# Fitting an antibody to an Asgard B box protein

The surface this antibody Fv covers belongs to a B box-type domain-containing protein from the Asgard group. It takes in a central helix, short strands, cysteine-rich loops and a helix near the C-terminus. All structures and binding effects here are computed rather than measured, so they may be mistaken.

Target sequence: MYHVAASSCEICGEDEMHLVSCKMCGAYVCPQCVTHDTQLCLNCVEARCQICGEYLASRACNICGRLVCEDHGMKVDESTICDYCRKREA

Starting Fv: VH: QVQLVQSGAEVKKPGASVKVSCKASGYNLFVAFIHWVRQAPGQGLEWMGTIYDFLGQENYAQKFQGRVSMTRDTSTSTVYMELSSLRYEDTAVYYCARNGVNIQSSTRPGSGNVLAYWGQGTLVTVSS VL: QSVLTQPASVSGSPGQSITISCTGTSSDVLRYDIVSWYQQHPGKAPKLMIYEVSERPSGVSSRFSGSKSGNTASLTISGLQAEDEADYYCFSVISNLTFVFGGGTKLTVL

Structure prediction before any mutation:
Amino acid sequence: MYHVAASSCEICGEDEMHLVSCKMCGAYVCPQCVTHDTQLCLNCVEARCQICGEYLASRACNICGRLVCEDHGMKVDESTICDYCRKREA
Amino acid sequence: QVQLVQSGAEVKKPGASVKVSCKASGYNLFVAFIHWVRQAPGQGLEWMGTIYDFLGQENYAQKFQGRVSMTRDTSTSTVYMELSSLRYEDTAVYYCARNGVNIQSSTRPGSGNVLAYWGQGTLVTVSS
Amino acid sequence: QSVLTQPASVSGSPGQSITISCTGTSSDVLRYDIVSWYQQHPGKAPKLMIYEVSERPSGVSSRFSGSKSGNTASLTISGLQAEDEADYYCFSVISNLTFVFGGGTKLTVL
């Protein structure tokens, strides 16, 4: 689904009539700056949870550096341990 | 197509500081983590630290703790690495590198700790 | 010295397969399957060849493969070609968000 709201892509700045909205953050972007099948802009693809891919990350795992959302990182004091690393500890 | 463009070569005296910039060409980076890596002449790659831009967090190699600072200017989408108290052994090419994903691939989340896109490198020469 | 040990050099003839090893100095260094491999030709920035032990990014030849057994990761190049002559580095995380490169391996194609 596309929307003509801004004349330029919010990622690359090119003028486009065929902007689509990112399903995760709502940014209006051109086809070169969005994934074909999930409709995520480049920034959200880079910043999403690296365990589930469904939410933006809010923390980084203190063991492996994966970006994780609230559901996939356990907070221990001021550290975060992602689900992948936590399962490897068991 | 993401390209990282770094500032030009620098010549510095011992004891000075250098500030190297790194900017994604054609992209408005709001959330990225950028690694900084250096390579002295004839030597291997050496990780210096990482800035986790959208988390407001930096993590430095112990060797550089106290001498290195990594910052971001959100208005220009530019990341900086500043190295202070320069010594002759700090002569090196300094690279920025970031995690990346193929934007046409959507079925797997990105992998952490991947240096997928590299800047062209910035030669910093420390000499008297 | 790096906590990731690589041989200083390896060599092979065109068409052969060669393997470059990357061994952690303790069992904790390569524990999490977070290993990537980088190729660097003289005067150029490194290029990502393998990530997460065995995953190949698009645009990288299927002649490059990666594996890990215990505390040793391996990069294998089959069908060796002259342009594969380069330096190769493994890269991984150690505890507390600290990352490290291996010392590098010079591949010579004879």

Binder residues carry H: or L: for the heavy or light chain, and target residues have no prefix. Numbering is sequential along each chain. Each mutant is compared with the baseline, the best design so far.

## The light chain and the CDR-H3 edge

H:S105I + L:Y32R + L:V93I leaves predicted binding about the same. In CDR-H3, isoleucine rests against Arg48 and Gln50, where serine only grazed Arg48. In CDR-L1, arginine keeps tyrosine's contact with Ile63 but loses its hydrogen bonds to Tyr84 and Glu89 and puts positive charge beside Arg88. In CDR-L3, L:Ile93 keeps Cys64 but loses Ile63. The pose shifts, and gains may offset losses.

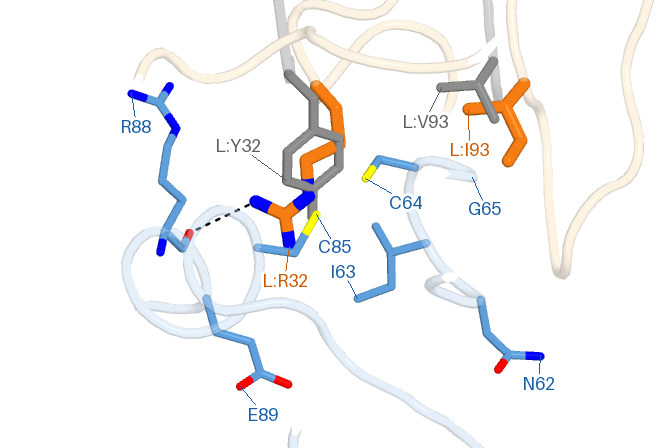
L:Y32R + L:V93I near Ile63, Cys64, Arg88 and Glu89, with old side chains gray, new ones orange and target residues blue. Here and below, any dashes link polar atoms that lie close in one sampled model; only those that persist from model to model count as bonds in the text.

H:P109K is a comparable predicted binder. The CDR-H3 proline lies against Gln50, whereas lysine finds no lasting partner, suggesting that this contact is dispensable.

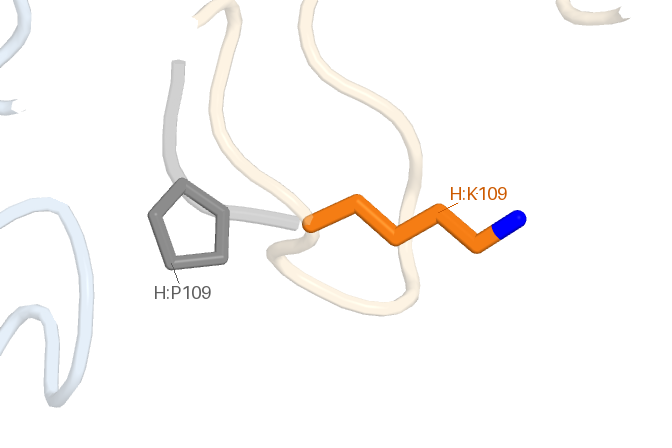
H:P109K, with the old binder laid onto the new pose and no target residue close enough to draw.

H:L29I + H:F54Y + H:R108D also makes little predicted difference. In CDR-H2, tyrosine trades phenylalanine's packing against Ala57 and Leu67 for contact with Ala47 and a hydrogen bond to the Ala57 backbone. Aspartate loses the CDR-H3 arginine's backbone hydrogen bond to Arg48. H:Ile29 gives up a faint touch on Asn43, and its loop, CDR-H1, lets go of Ile11.

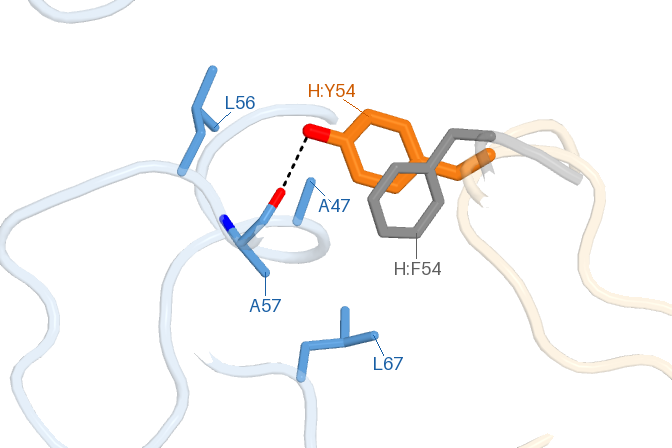
H:F54Y beside Ala47, Leu56, Ala57 and Leu67.

With L:V93P, predicted binding holds level. Proline retains valine's contact with Cys64 but not Ile63, so touching both appears unnecessary.

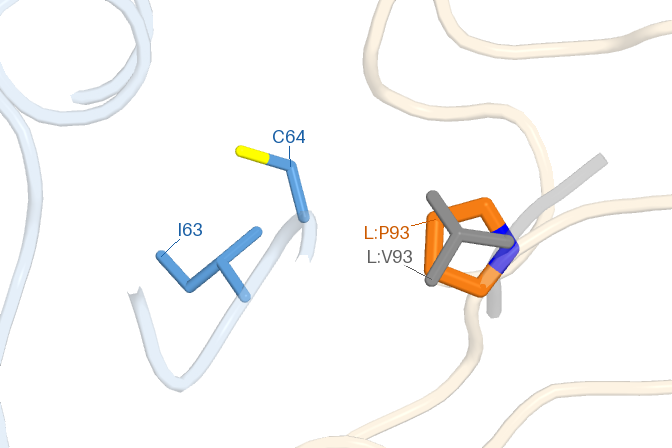
L:V93P beside Ile63 and Cys64.

H:F54L + H:S106W + H:G110T is an equivalent predicted binder. In CDR-H3, tryptophan replaces serine's hydrogen bond to Asp37 with broad packing over Cys33, Val34, Thr35, Leu42 and Val45, while H:Thr110 gains a backbone hydrogen bond to Gln50. However, H:Leu54 loses Ala57 and Leu67, the pose moves, and the salt bridge from L:Arg31 to Glu89 disappears. These losses may cancel the added packing.

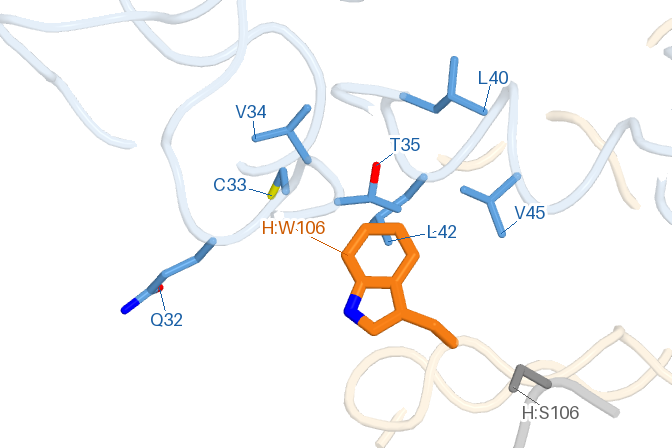
H:S106W near Cys33, Val34, Thr35, Leu42 and Val45, with the old binder laid onto the new pose.

H:S106R + H:G110W + H:N113H is a poorer predicted binder. In the baseline, H:Ser106 hydrogen-bonds to Asp37, H:Gly110 skims Gln50, and H:Asn113 bonds to the Cys64 backbone. The mutant cannot be placed reliably, so its contacts are unknown. Three larger side chains may crowd CDR-H3, but none can be blamed individually.

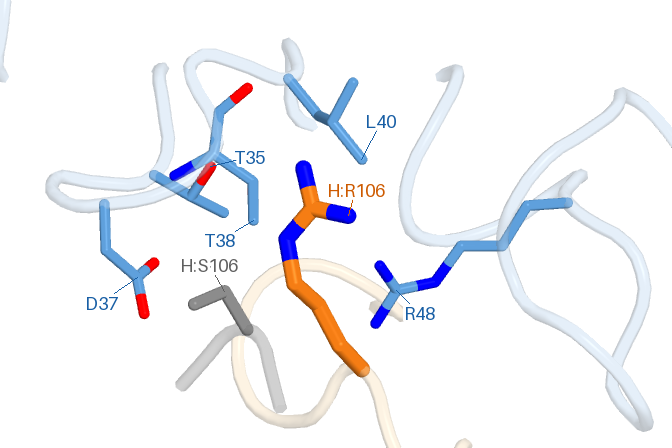
H:S106R laid onto the earlier pose, near Thr35, Asp37, Thr38 and Arg48.

H:F30Y + H:P109N is neither a better nor a poorer predicted binder. The CDR-H1 ring leaves Asn43 and the CDR-H3 position leaves Gln50, while L:Asp33 picks up a hydrogen bond to Tyr84. The starting Fv remains the baseline.

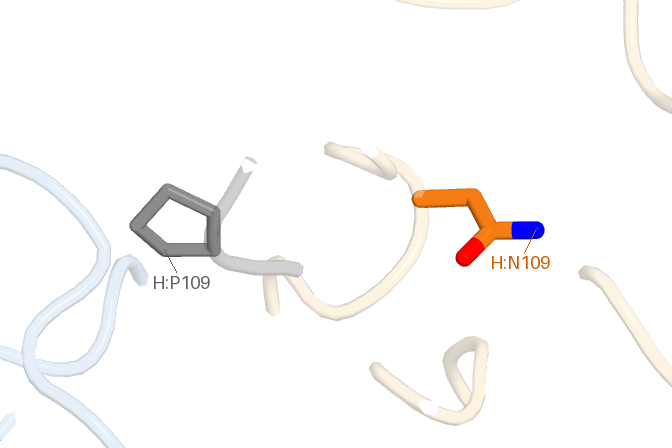
H:P109N, with the old binder laid onto the new pose and no target residue within drawing range.

## The strands and flanking helices

H:L55F is a better predicted binder and becomes the baseline. Leucine at this CDR-H2 position already lies along Ser58, Arg59 and Ala60, and phenylalanine also reaches Leu67. A broad, flat ring plausibly covers these strands more fully. Neighbours adjust too: H:Phe54 leaves Leu67, and the backbone hydrogen bond from L:Leu97 moves from Asn62 to Ile63.

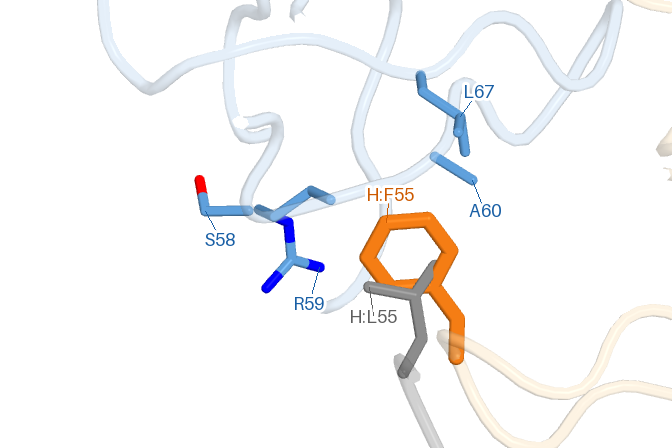
H:L55F beside Ser58, Arg59, Ala60 and Leu67.

H:I103L + L:I34L gives a better predicted binder, and both substitutions carry forward. In this baseline H:Ile103, in CDR-H3, has no stable partner, but leucine meets Leu42 and Val45 on the central helix. In CDR-L1, L:Leu34 rests against Tyr84, where isoleucine touched Cys64. Moving the side-chain branch outward may help reach these hydrophobic surfaces, though either substitution could account for the gain.

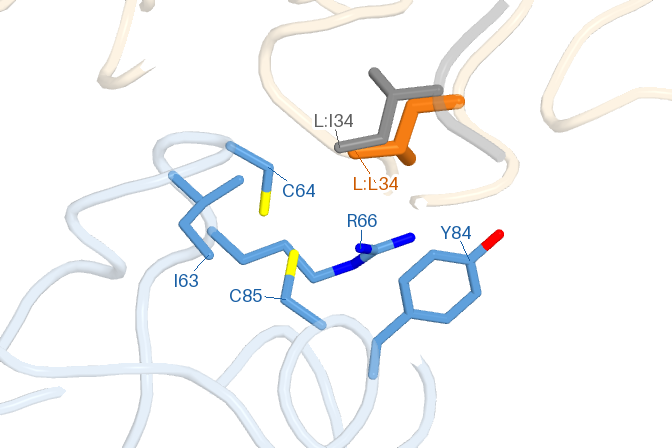
L:I34L among Ile63, Cys64, Arg66, Tyr84 and Cys85.

## The loops around Gln50 and Asn62

H:G110P yields a poorer predicted binder. Glycine and proline both just brush Gln50, so local contacts do not explain it. Proline may restrict the CDR-H3 backbone unfavorably, and elsewhere H:Tyr52 loses its packing against Gly65.

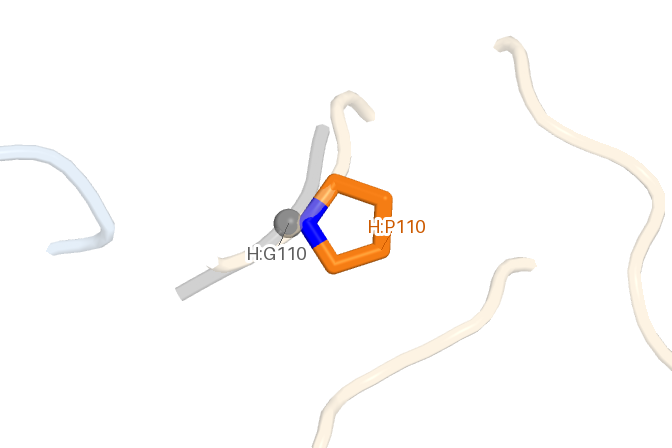
H:G110P, with no target residue near enough to show.

L:N96E is also a poorer predicted binder. The CDR-L3 glutamate keeps asparagine's contact with Asn62 and even adds a hydrogen bond. But L:Arg31 loses its salt bridge to Glu89 and L:Leu97 leaves Cys64, which may outweigh the new bond.

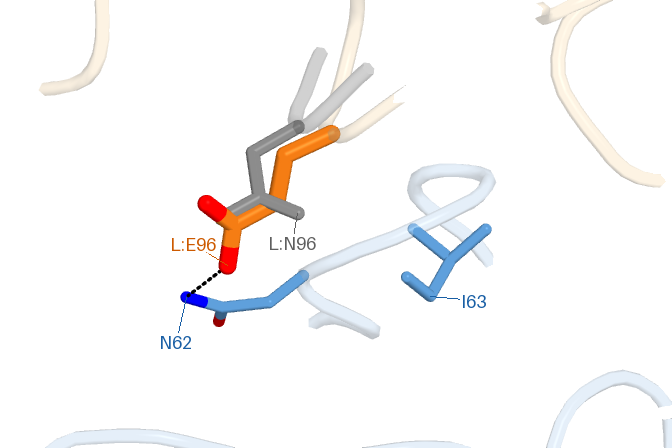
L:N96E beside Asn62 and Ile63.

## The CDR-H1 and CDR-H2 face

H:Y27W + H:F30Y + L:V93H makes a poorer predicted binder. In CDR-H1, tryptophan loses tyrosine's packing against Leu42 and only skims Ile11 and Cys12, while H:Tyr30 is as unengaged as the phenylalanine it replaces. Histidine sits more closely against Ile63 than valine did, and nearby CDR-L3 hydrogen bonds rearrange. The cost could arise in either chain.

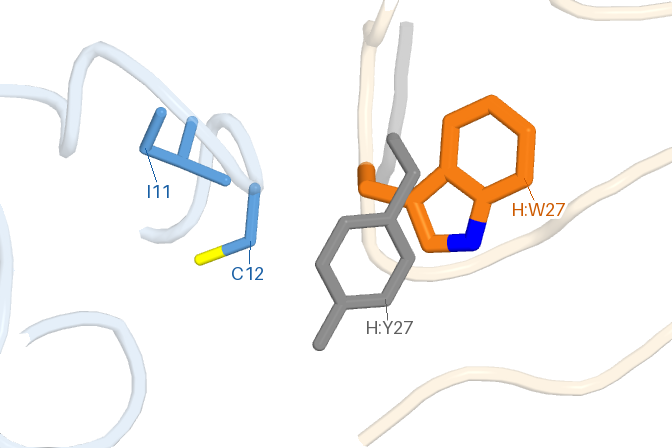
H:Y27W near Ile11 and Cys12, with the old binder laid onto the new pose.

H:Y27W + H:V31A + H:F33N, all in CDR-H1, is a poorer predicted binder too. Here tryptophan keeps Leu42 and adds Glu46, alanine settles against Glu46, which valine only grazed, and asparagine just reaches Gly65, where phenylalanine had no firm contact. H:Tyr52 loses its Gly65 packing, but the contacts offer no clear explanation. Tryptophan's presence in both mutants makes it a suspect.

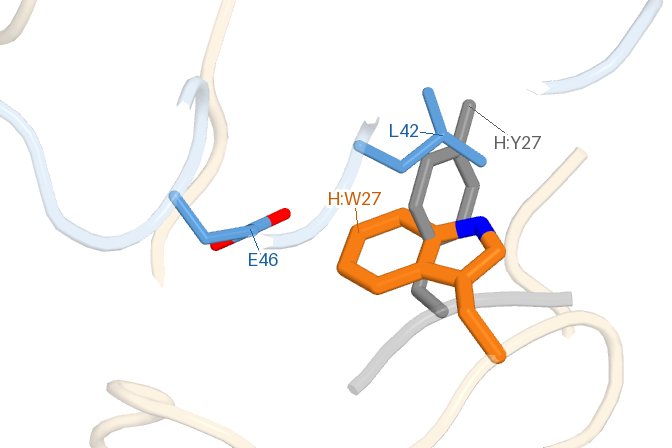
H:Y27W beside Leu42 and Glu46.

H:F33N + H:Y52I + H:Q57M is a better predicted binder, and all three join the baseline. H:Asn33 takes over the hydrogen bond that H:Tyr52 made to the Gly65 backbone. In CDR-H2, isoleucine covers Ala60 and Gly65 instead of tyrosine's Gly65 and Leu67, and methionine reaches Ala60 and Asn62, where glutamine was idle. Since H:F33N also appears in a poorer mutant, its value may depend on the room left by a smaller neighbour, though no mutant isolates this.

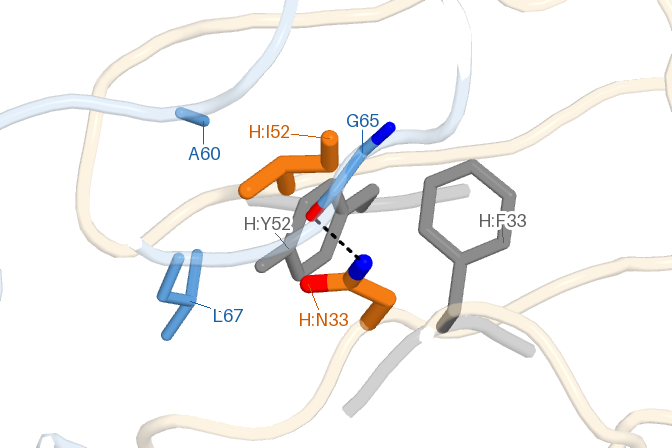
H:Y52I + H:F33N beside Ala60, Gly65 and Leu67.

H:F30Y + H:V31A leaves predicted binding essentially unchanged and is not kept. Tyrosine preserves phenylalanine's packing and backbone hydrogen bond with Asn43. Alanine gives up valine's contact with Asn43 but retains Glu46 and Ala47, so a methyl group seems sufficient.

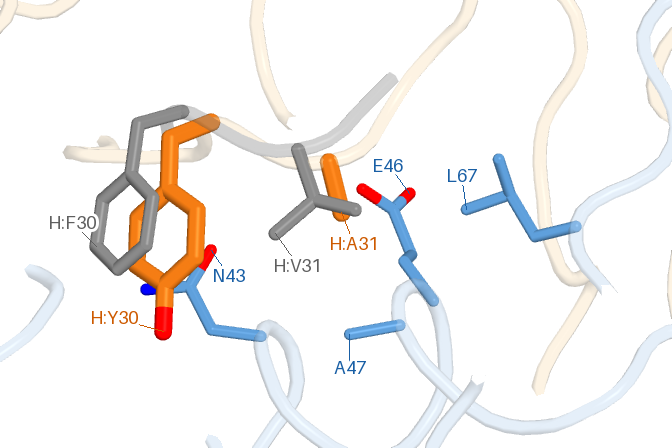
H:V31A + H:F30Y near Asn43, Glu46, Ala47 and Leu67.

A poorer predicted binder results from H:N28T + H:V101P. In the baseline, H:Asn28 ties CDR-H1 to Ile11 and Asn43 through backbone hydrogen bonds, and H:Val101 in CDR-H3 sits against Leu42 and Glu46. Threonine merely brushes Asn43, and proline Glu46. Both replacements have different backbone preferences and may reshape their loops, with new CDR-H3 bonds to Arg48 and Gln50 apparently failing to compensate.

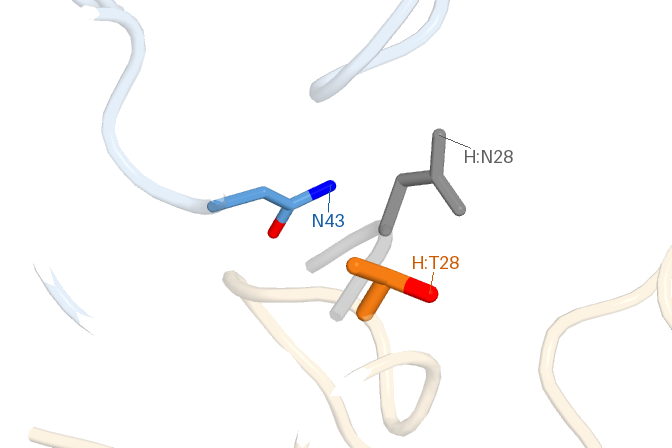
H:N28T near Asn43, with the old binder laid onto the new pose.

H:F30Y alone is a comparable predicted binder, so the baseline stands. Either residue lies against Asn43 and makes the same backbone hydrogen bond, suggesting that the hydroxyl adds little.

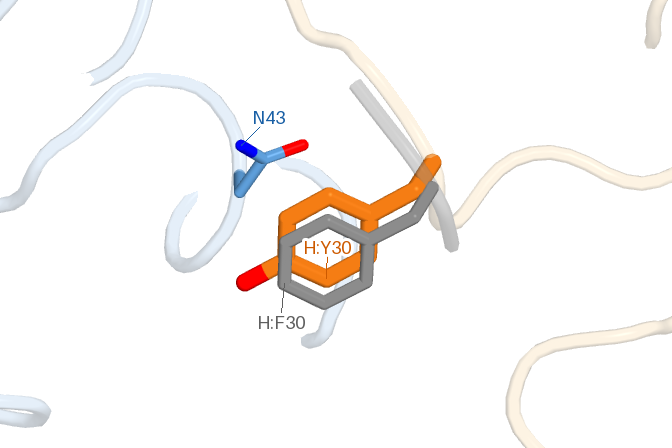
H:F30Y beside Asn43.

## The whole interface

The best design carries H:F33N + H:Y52I + H:L55F + H:Q57M + H:I103L + L:I34L. It is a far better predicted binder than the start, although confidence in its modelled interface is only moderate.

Final Fv: VH: QVQLVQSGAEVKKPGASVKVSCKASGYNLFVANIHWVRQAPGQGLEWMGTIIDFFGMENYAQKFQGRVSMTRDTSTSTVYMELSSLRYEDTAVYYCARNGVNLQSSTRPGSGNVLAYWGQGTLVTVSS VL: QSVLTQPASVSGSPGQSITISCTGTSSDVLRYDLVSWYQQHPGKAPKLMIYEVSERPSGVSSRFSGSKSGNTASLTISGLQAEDEADYYCFSVISNLTFVFGGGTKLTVL

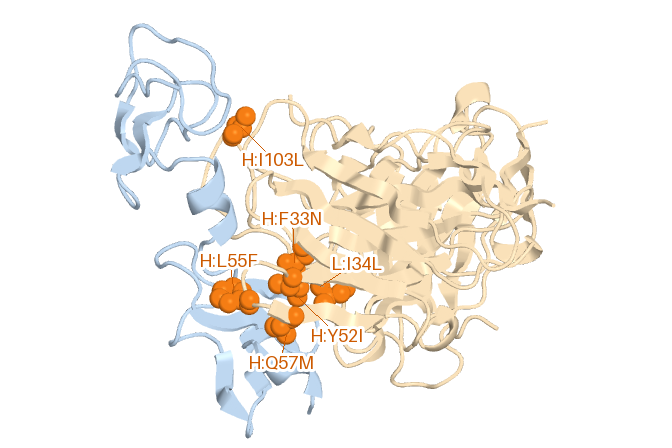
The final complex, with the target pale blue, the binder pale orange and side chains that differ from the start as orange spheres.

The predictions favor hydrophobic coverage of the target's strands: aromatic H:Phe55 over Ser58, Arg59 and Leu67, with H:Ile52 and H:Met57 around Ala60. Beside them, the small amide of H:Asn33 meets the Gly65 backbone. On the helices, they favor the pair of H:Leu103 against Leu42 and L:Leu34 against Tyr84.

The modelled interface also retains salt bridges from H:Arg98 to Glu46, L:Arg31 to Glu89, L:Asp33 to Arg88 and L:Glu52 to Arg66. Hydrogen bonds from H:Asn28, H:Asn113 and L:Leu97 hold the backbone of the target's loops. H:Phe30 and H:Pro109 tolerate the replacements tried.

The predictions disfavor proline at H:Gly110 and glutamate at L:Asn96. Less certainly, because these substitutions come in groups, they argue against tryptophan at H:Tyr27, enlarging H:Ser106, H:Gly110 and H:Asn113 together, and H:N28T + H:V101P. Overall, they favor closer-fitting hydrophobic side chains that leave the surrounding polar network in place.